The target was a DUF3892 domain-containing protein from Paraburkholderia.

Target sequence: MPRYQVTCITLTGGVRTHQHIATIGFSNGVRWTRQQGVDFLRLAGNSLYIADRQGTVEINVVNDIPPYLRTRADGRYTDNLLALPACGSEL

Starting minibinder sequence: SRKKRKKEVKRIFTSFLSLQAMENPTTKEVRRAFRTVRRLRRYMTRRMRRKKRRAKRLLKKKGVKSKEFKKALRKFLADMVRLAGRIIKALSQ

Folding the sequences together gives this model.
């Protein structure tokens, strides 16, 4: 079951909202676009998560136009994904 | 059928994304990806094929853990993800 931790995000423009998350990043320096994250999660058995001091929180697709990514816990959307640091060097 | 081919390319797409997200892929996992790439060979440009050859050469010469191989693999997988994405989009129209 493919399951990977997202460790950083980048945003489009200066507005810090889930809809403006342009990329998600992994510890090895790879970045996916928002659409790549959406496409990955829409395939059965795939998961993405973040980890914080409290444990793991799952990332879900919000089926809006366009679709975007948001964490979800206990049946509610949460803001944990926006709390991730900005992705650093592209290398 | 278009639906069957689209499903197959989506599985291929996911395998490339998974390999990208792996912290430390094994030689077996990389070789599996190279075999999977053959299913897209007719859509690949000469530049993409050159990147494949470079990654394969560096795997053999420097090993799976080398910085040189990891960099070449990253570049090649980026091309493959984009290629698979374009094919999926074309099959959706």
């Amino acid at each position: 079951m493919p399951r990977y931790q997202v460790t950083c995000i980048t945003l489009t423009g200066g507005v810090r909202t889930h809809q403006h998350i342009a990329t998600i990043g992994f510890s090895n320096g790879v970045r996916w676009t928002r659409q790549q994250g959406v496409d990955f999660l829409r395939l059965a058995g795939n998961s993405l998560y973040i980890a914080d001091r409290q444990g793991t929180v799952e990332i879900n697709v919000v089926n809006d136009i366009p679709p975007y990514l948001r964490t979800r816990a206990d049946g509610r959307y949460t803001d944990n994904l926006l709390a991730l640091p900005a992705c650093g060097s592209e290398l | 059928s278009r639906k069957k081919r689209k499903k197959e390319v989506k599985r291929i797409f996911t395998s490339f994304l998974s390999l990208q997200a792996m912290e430390n892929p094994t030689t077996k996992e990389v070789r599996r990806a190279f075999r999977t790439v053959r299913r897209l060979r007719r859509y690949m440009t000469r530049r993409m094929r050159r990147k494949k050859r470079r990654a394969k050469r560096l795997l053999k010469k420097k090993g799976v853990k080398s910085k040189e191989f990891k960099k070449a693999l990253r570049k090649f997988l980026a091309d493959m993800v984009r290629l698979a994405g374009r094919i999926i989009k074309a099959l959706s129209q």

All structures and binding effects described here were predicted by computation, not measured.

The first mutant combined S18Y and Q20L in binder helix 1. S18 had hydrogen-bonded to target Y4, while Q20 had lain against target V30 and formed hydrogen bonds with N28 and W32. The modelled interface deteriorated, and the starting design was retained. The mutant could not be placed reliably on the target. A bulky tyrosine may have crowded Y4, but its effect could not be separated from that of the leucine.

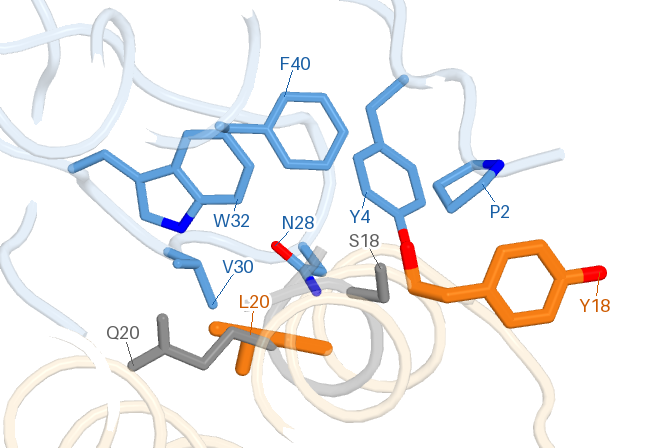
S18Y and Q20L near target Y4, N28, V30 and W32, with old side chains in gray, new ones in orange and target residues in blue. Dashes in these pictures mark polar contacts in a single prediction; some don't hold up in repeat predictions, and the text doesn't count them.

The second mutant paired Q20M, at the same glutamine, with L59F in helix 3, where the leucine had no lasting target contact. The modelled interface improved, and both substitutions were carried forward. M20 kept the V30 contact and the backbone hydrogen bond to N28 but gave up the bond to W32, while F59 stayed off the target. Binder L17 gained contact with target Q36, and binder T14 lost contact with target L43. Flexible, nonpolar methionine plausibly suited V30, although neither substitution was tested alone.

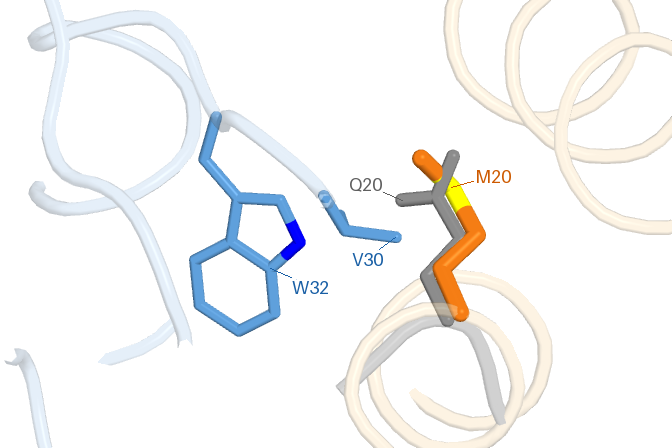
Q20M beside target V30 and W32.

T14V replaced a helix 1 threonine that rested against target F40. This improved the modelled interface and was kept. V14 reached both F40 and L43 of the target. Valine resembles threonine in shape but has a methyl in place of the hydroxyl, which probably made it a better match for these hydrophobic neighbours.

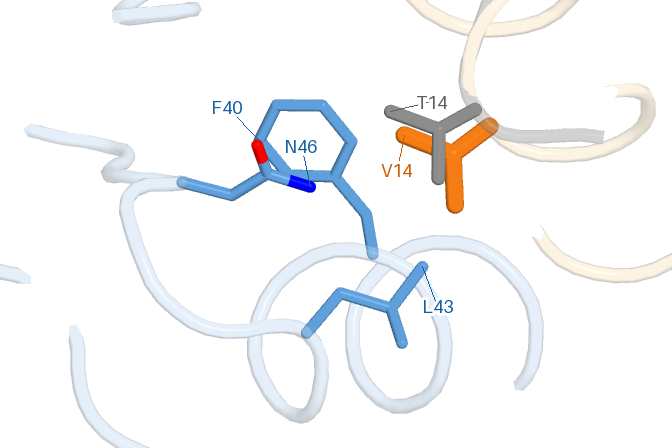
T14V with target F40, L43 and N46.

In helix 2, T36D altered a residue with no persistent target contact. The modelled interface improved, making this the best design so far. Binder D36 did not engage the target either, so the contacts offered no explanation for the gain.

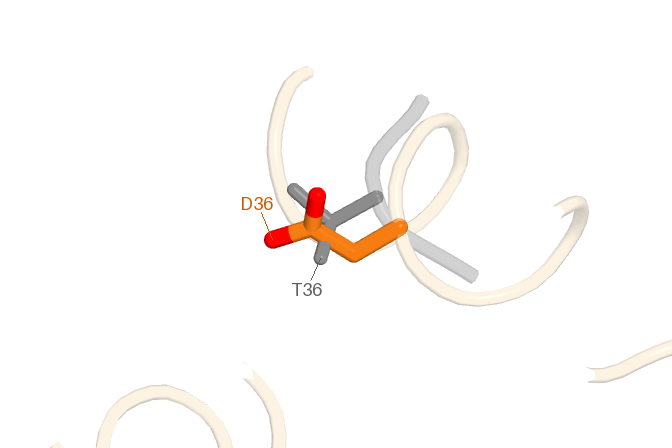
T36D, with no target residue near enough to be shown.

K75M exchanged a helix 4 lysine that only grazed target L91. The modelled interface was essentially unchanged, and lysine stayed. M75 formed no stable contact, and binder V81 lost its packing against target Q36. The new hydrophobic side chain apparently found nothing to settle on.

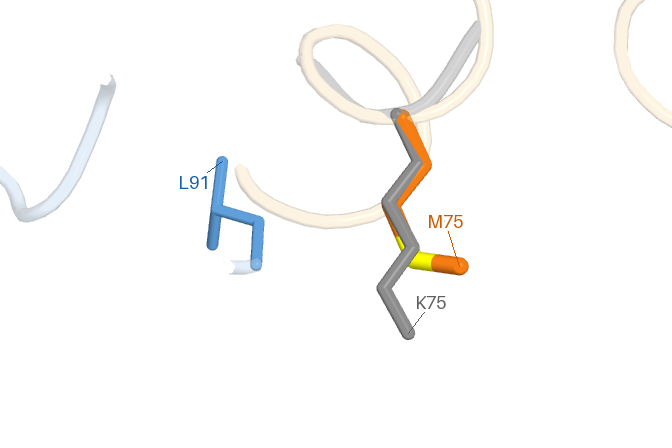
K75M near target L91.

F13L and V81A shortened two side chains: F13 in helix 1 had packed against target D39, and V81 in helix 4 against target Q36. Together they improved the modelled interface, and both were adopted. L13 still met D39, whereas A81 hardly reached Q36. Smaller residues may have let the binder sit more comfortably against this target helix, though the credit could not be divided between them.

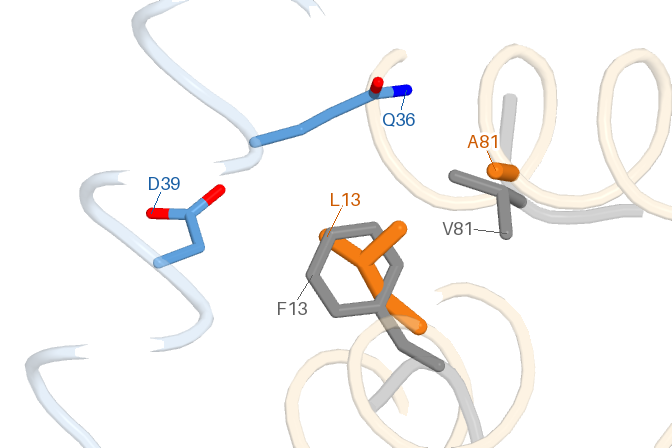
F13L and V81A with target Q36 and D39.

The next mutant combined the reversion L13F, beside target D39, with R74L in helix 4, where arginine had contacted target N28, V30 and L91. The modelled interface deteriorated sharply, and neither substitution was kept. F13 touched target Q36 as well as D39, L74 no longer reached N28, and binder L17 lost a backbone hydrogen bond to target W32. Renewed bulk at position 13, loss of the long arginine, or both could have shifted the binder.

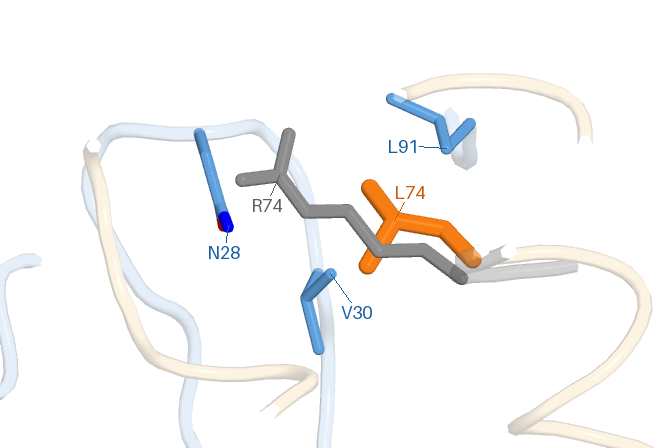
R74L with target N28, V30 and L91.

V14I enlarged the valine lying on target F40 and L43, while K75E reversed the charge of a lysine that now rested on target L91. The modelled interface held level, so the best design so far stood. I14 added a contact with target D39, and E75 only brushed L91. Either both substitutions mattered little or their effects cancelled.

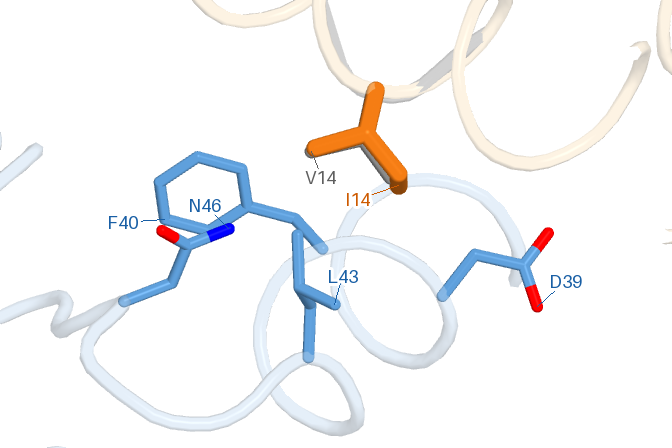
V14I among target D39, F40, L43 and N46.

A81I put a large, branched side chain where alanine had scarcely touched target Q36. A marked deterioration of the modelled interface followed, and alanine was retained. I81 made no better contact with Q36, while target D39 lost binder L13 and met binder V14 instead. This suggested that extra bulk on helix 4 had disturbed the seating of helix 1.

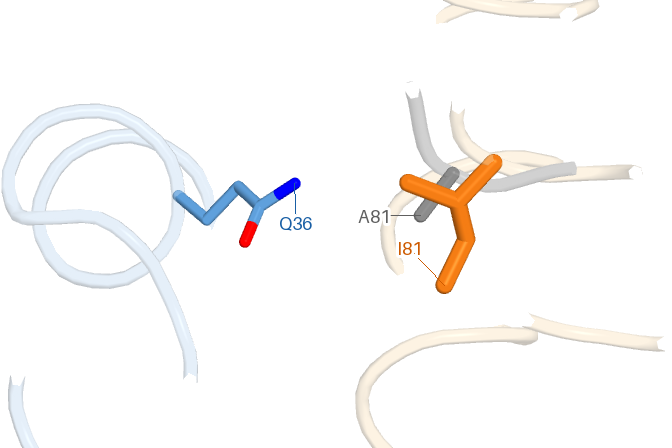
A81I near target Q36.

E23D shortened a binder loop residue at the fringe of target S27 and N28, and K75T replaced the lysine against target L91. There was no appreciable change in the modelled interface, and the pair was set aside. D23 remained peripheral and T75 barely reached L91. Binder A21 gained a backbone hydrogen bond to N28, evidently without net benefit.

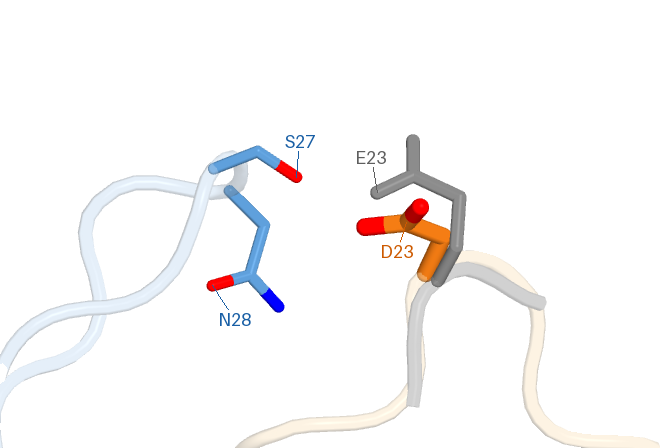
E23D beside target S27 and N28.

L17E and A21K introduced charges into helix 1. L17 had packed against target W32 and Q36, and A21 against target Y4, F26 and W32. The modelled interface deteriorated severely, and the mutant was discarded. No dependable bound arrangement emerged. Burying charged groups costs them their favorable interactions with water, a likely problem on this largely aromatic surface, although either substitution might have dominated.

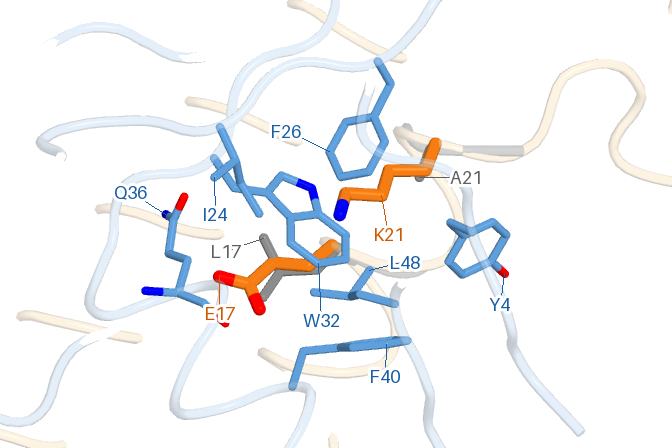
L17E and A21K laid onto the earlier design's pose, near target Y4, F26, W32, Q36 and F40.

M22K changed a loop methionine that touched target Y4 and made a backbone hydrogen bond to target N28. The modelled interface fared about the same, and methionine remained. K22 only skimmed both partners, suggesting that the original contacts contributed little.

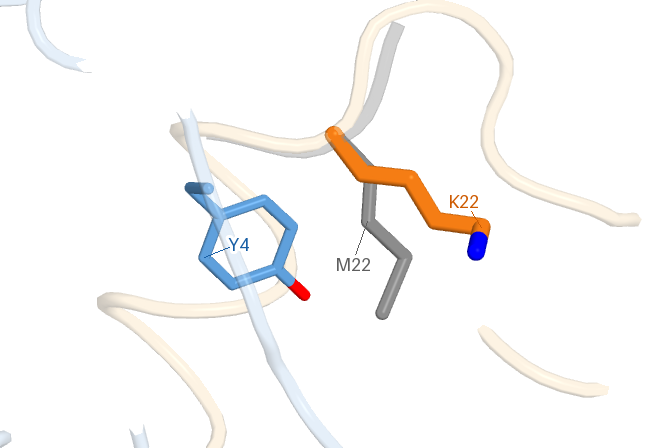
M22K next to target Y4.

M20Q and R74N were then made together. M20 had contacted target N28 and V30, and R74 had reached those residues and target L91. With this pair the modelled interface deteriorated, so it was dropped. Q20 preserved the methionine's contacts, but N74 retained only V30, and the backbone hydrogen bond from binder L17 to target W32 disappeared again. Both mutants lacking R74 had thus lost ground, hinting that its reach mattered, but each had also undone an earlier substitution.

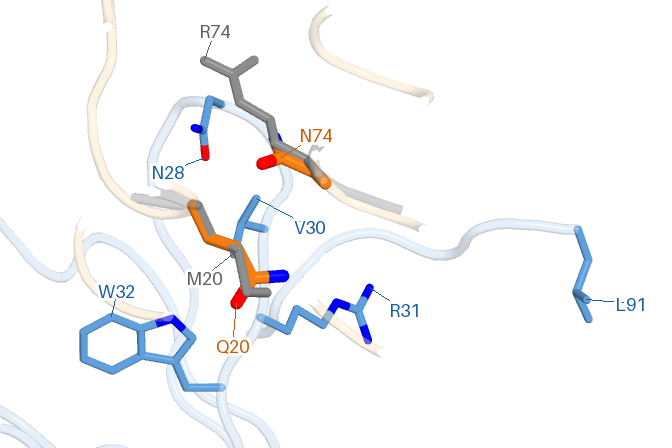
M20Q and R74N with target N28, V30, W32 and L91.

A81S added a hydroxyl to the alanine at the edge of target Q36. The modelled interface neither improved nor deteriorated, and alanine was kept. S81 made similarly faint contact. Taken with the isoleucine result, this suggested that size mattered more than polarity here.

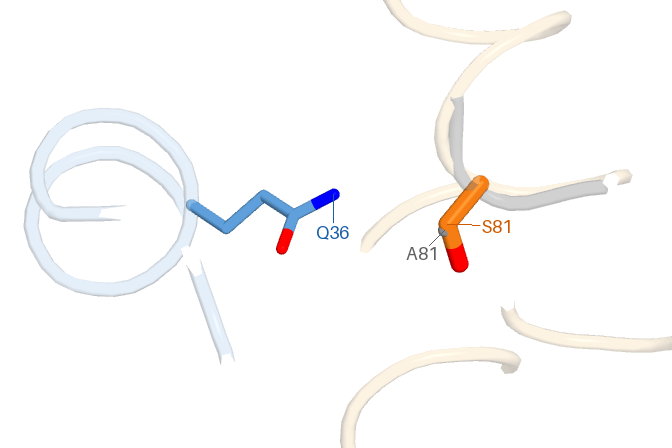
A81S near target Q36.

S18A and A21V altered the serine against target Y4 and the alanine against target Y4, F26 and W32. The modelled interface was comparable to that of the best design so far, which stayed in place. Both new residues kept their packing, but position 18 lost its backbone hydrogen bond to Y4. Target N28 formed a backbone hydrogen bond with binder V21 instead of M22 and lost contact with binder R74. The aromatic patch seemed to accept modest, uncharged replacements.

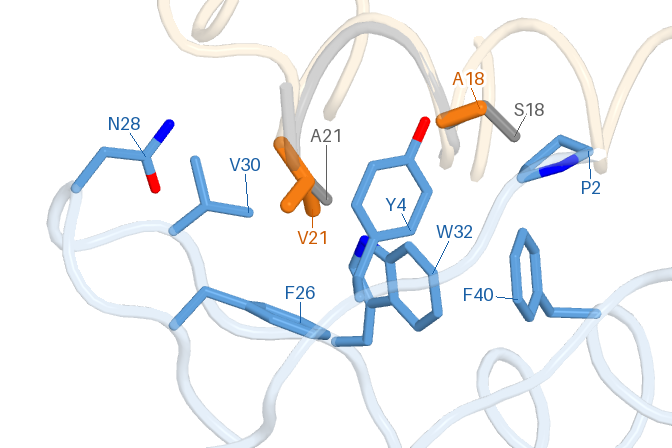
S18A and A21V with target Y4, F26, N28 and W32.

M22S placed a small polar residue where methionine had met target Y4 and N28. This made little difference to the modelled interface and was not adopted. Like lysine before it, S22 retained only glancing contacts, reinforcing the inference that this loop position was tolerant.

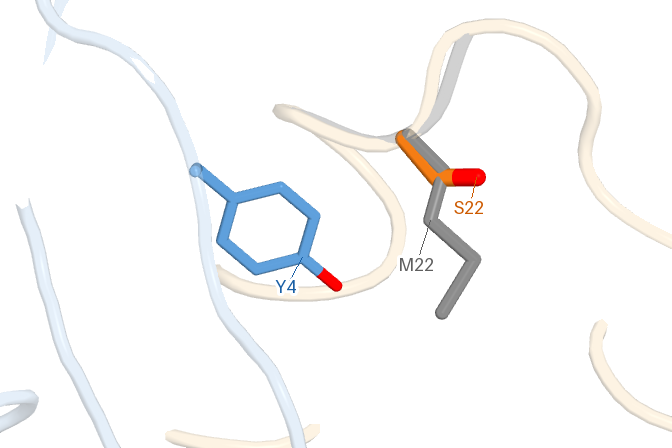
M22S next to target Y4.

L17R replaced the leucine that lay against target W32 and Q36 and formed a backbone hydrogen bond with W32. The modelled interface deteriorated greatly, and leucine was retained. The prediction gave no trustworthy placement of the binder. This single substitution isolated position 17, where a long, charged side chain probably could not reproduce leucine's compact hydrophobic fit.

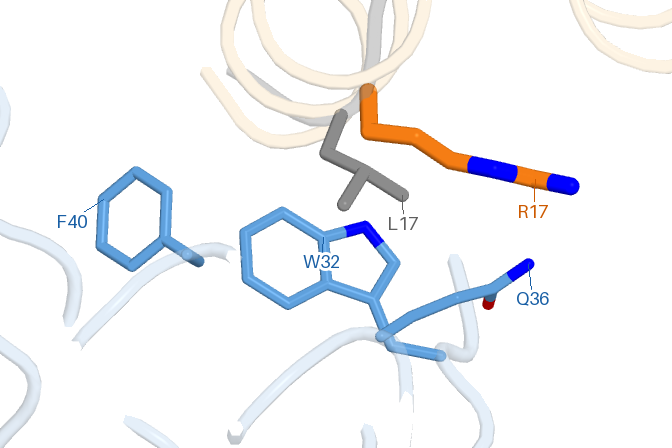
L17R with target W32, Q36 and F40.

The best design overall carried F13L, T14V, Q20M, T36D, L59F and V81A. Its modelled interface was much improved over the start and was predicted with confidence.

Final sequence: SRKKRKKEVKRILVSFLSLMAMENPTTKEVRRAFRDVRRLRRYMTRRMRRKKRRAKRLFKKKGVKSKEFKKALRKFLADMARLAGRIIKALSQ

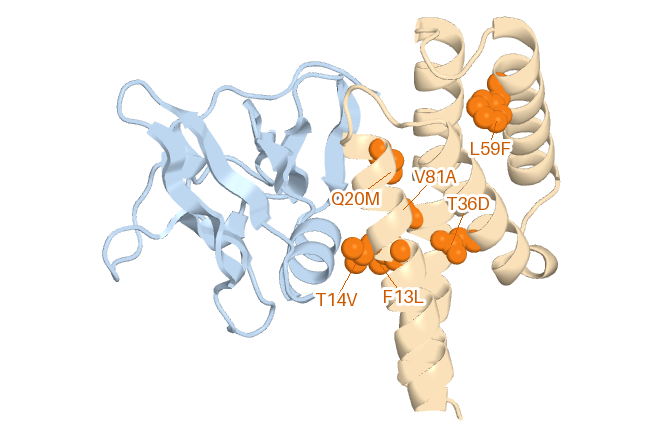
The final complex, with the target in pale blue, the binder in pale orange and side chains that differ from the start as orange spheres.

Against this target, the predictions favored a largely nonpolar face on binder helix 1. They supported leucine at 17 against target W32 and Q36, and small, uncharged residues at 18 and 21 against the patch formed by target Y4, F26 and W32. Valine at binder position 14 suited target F40 and L43, with isoleucine apparently tolerated. Leucine at 13 beside target D39 and methionine at 20 beside target V30 were also favored, though each arrived with a second substitution.

On binder helix 4, the predictions favored a small residue at 81 and, less certainly, arginine at 74 spanning target N28, V30 and L91. Binder D36 helped without steady contact, while positions 22, 23 and 75 tolerated the replacements tried. The changes to avoid were charge at 17, bulk at 81 and, on the evidence of paired substitutions only, lysine at 21 or tyrosine at 18.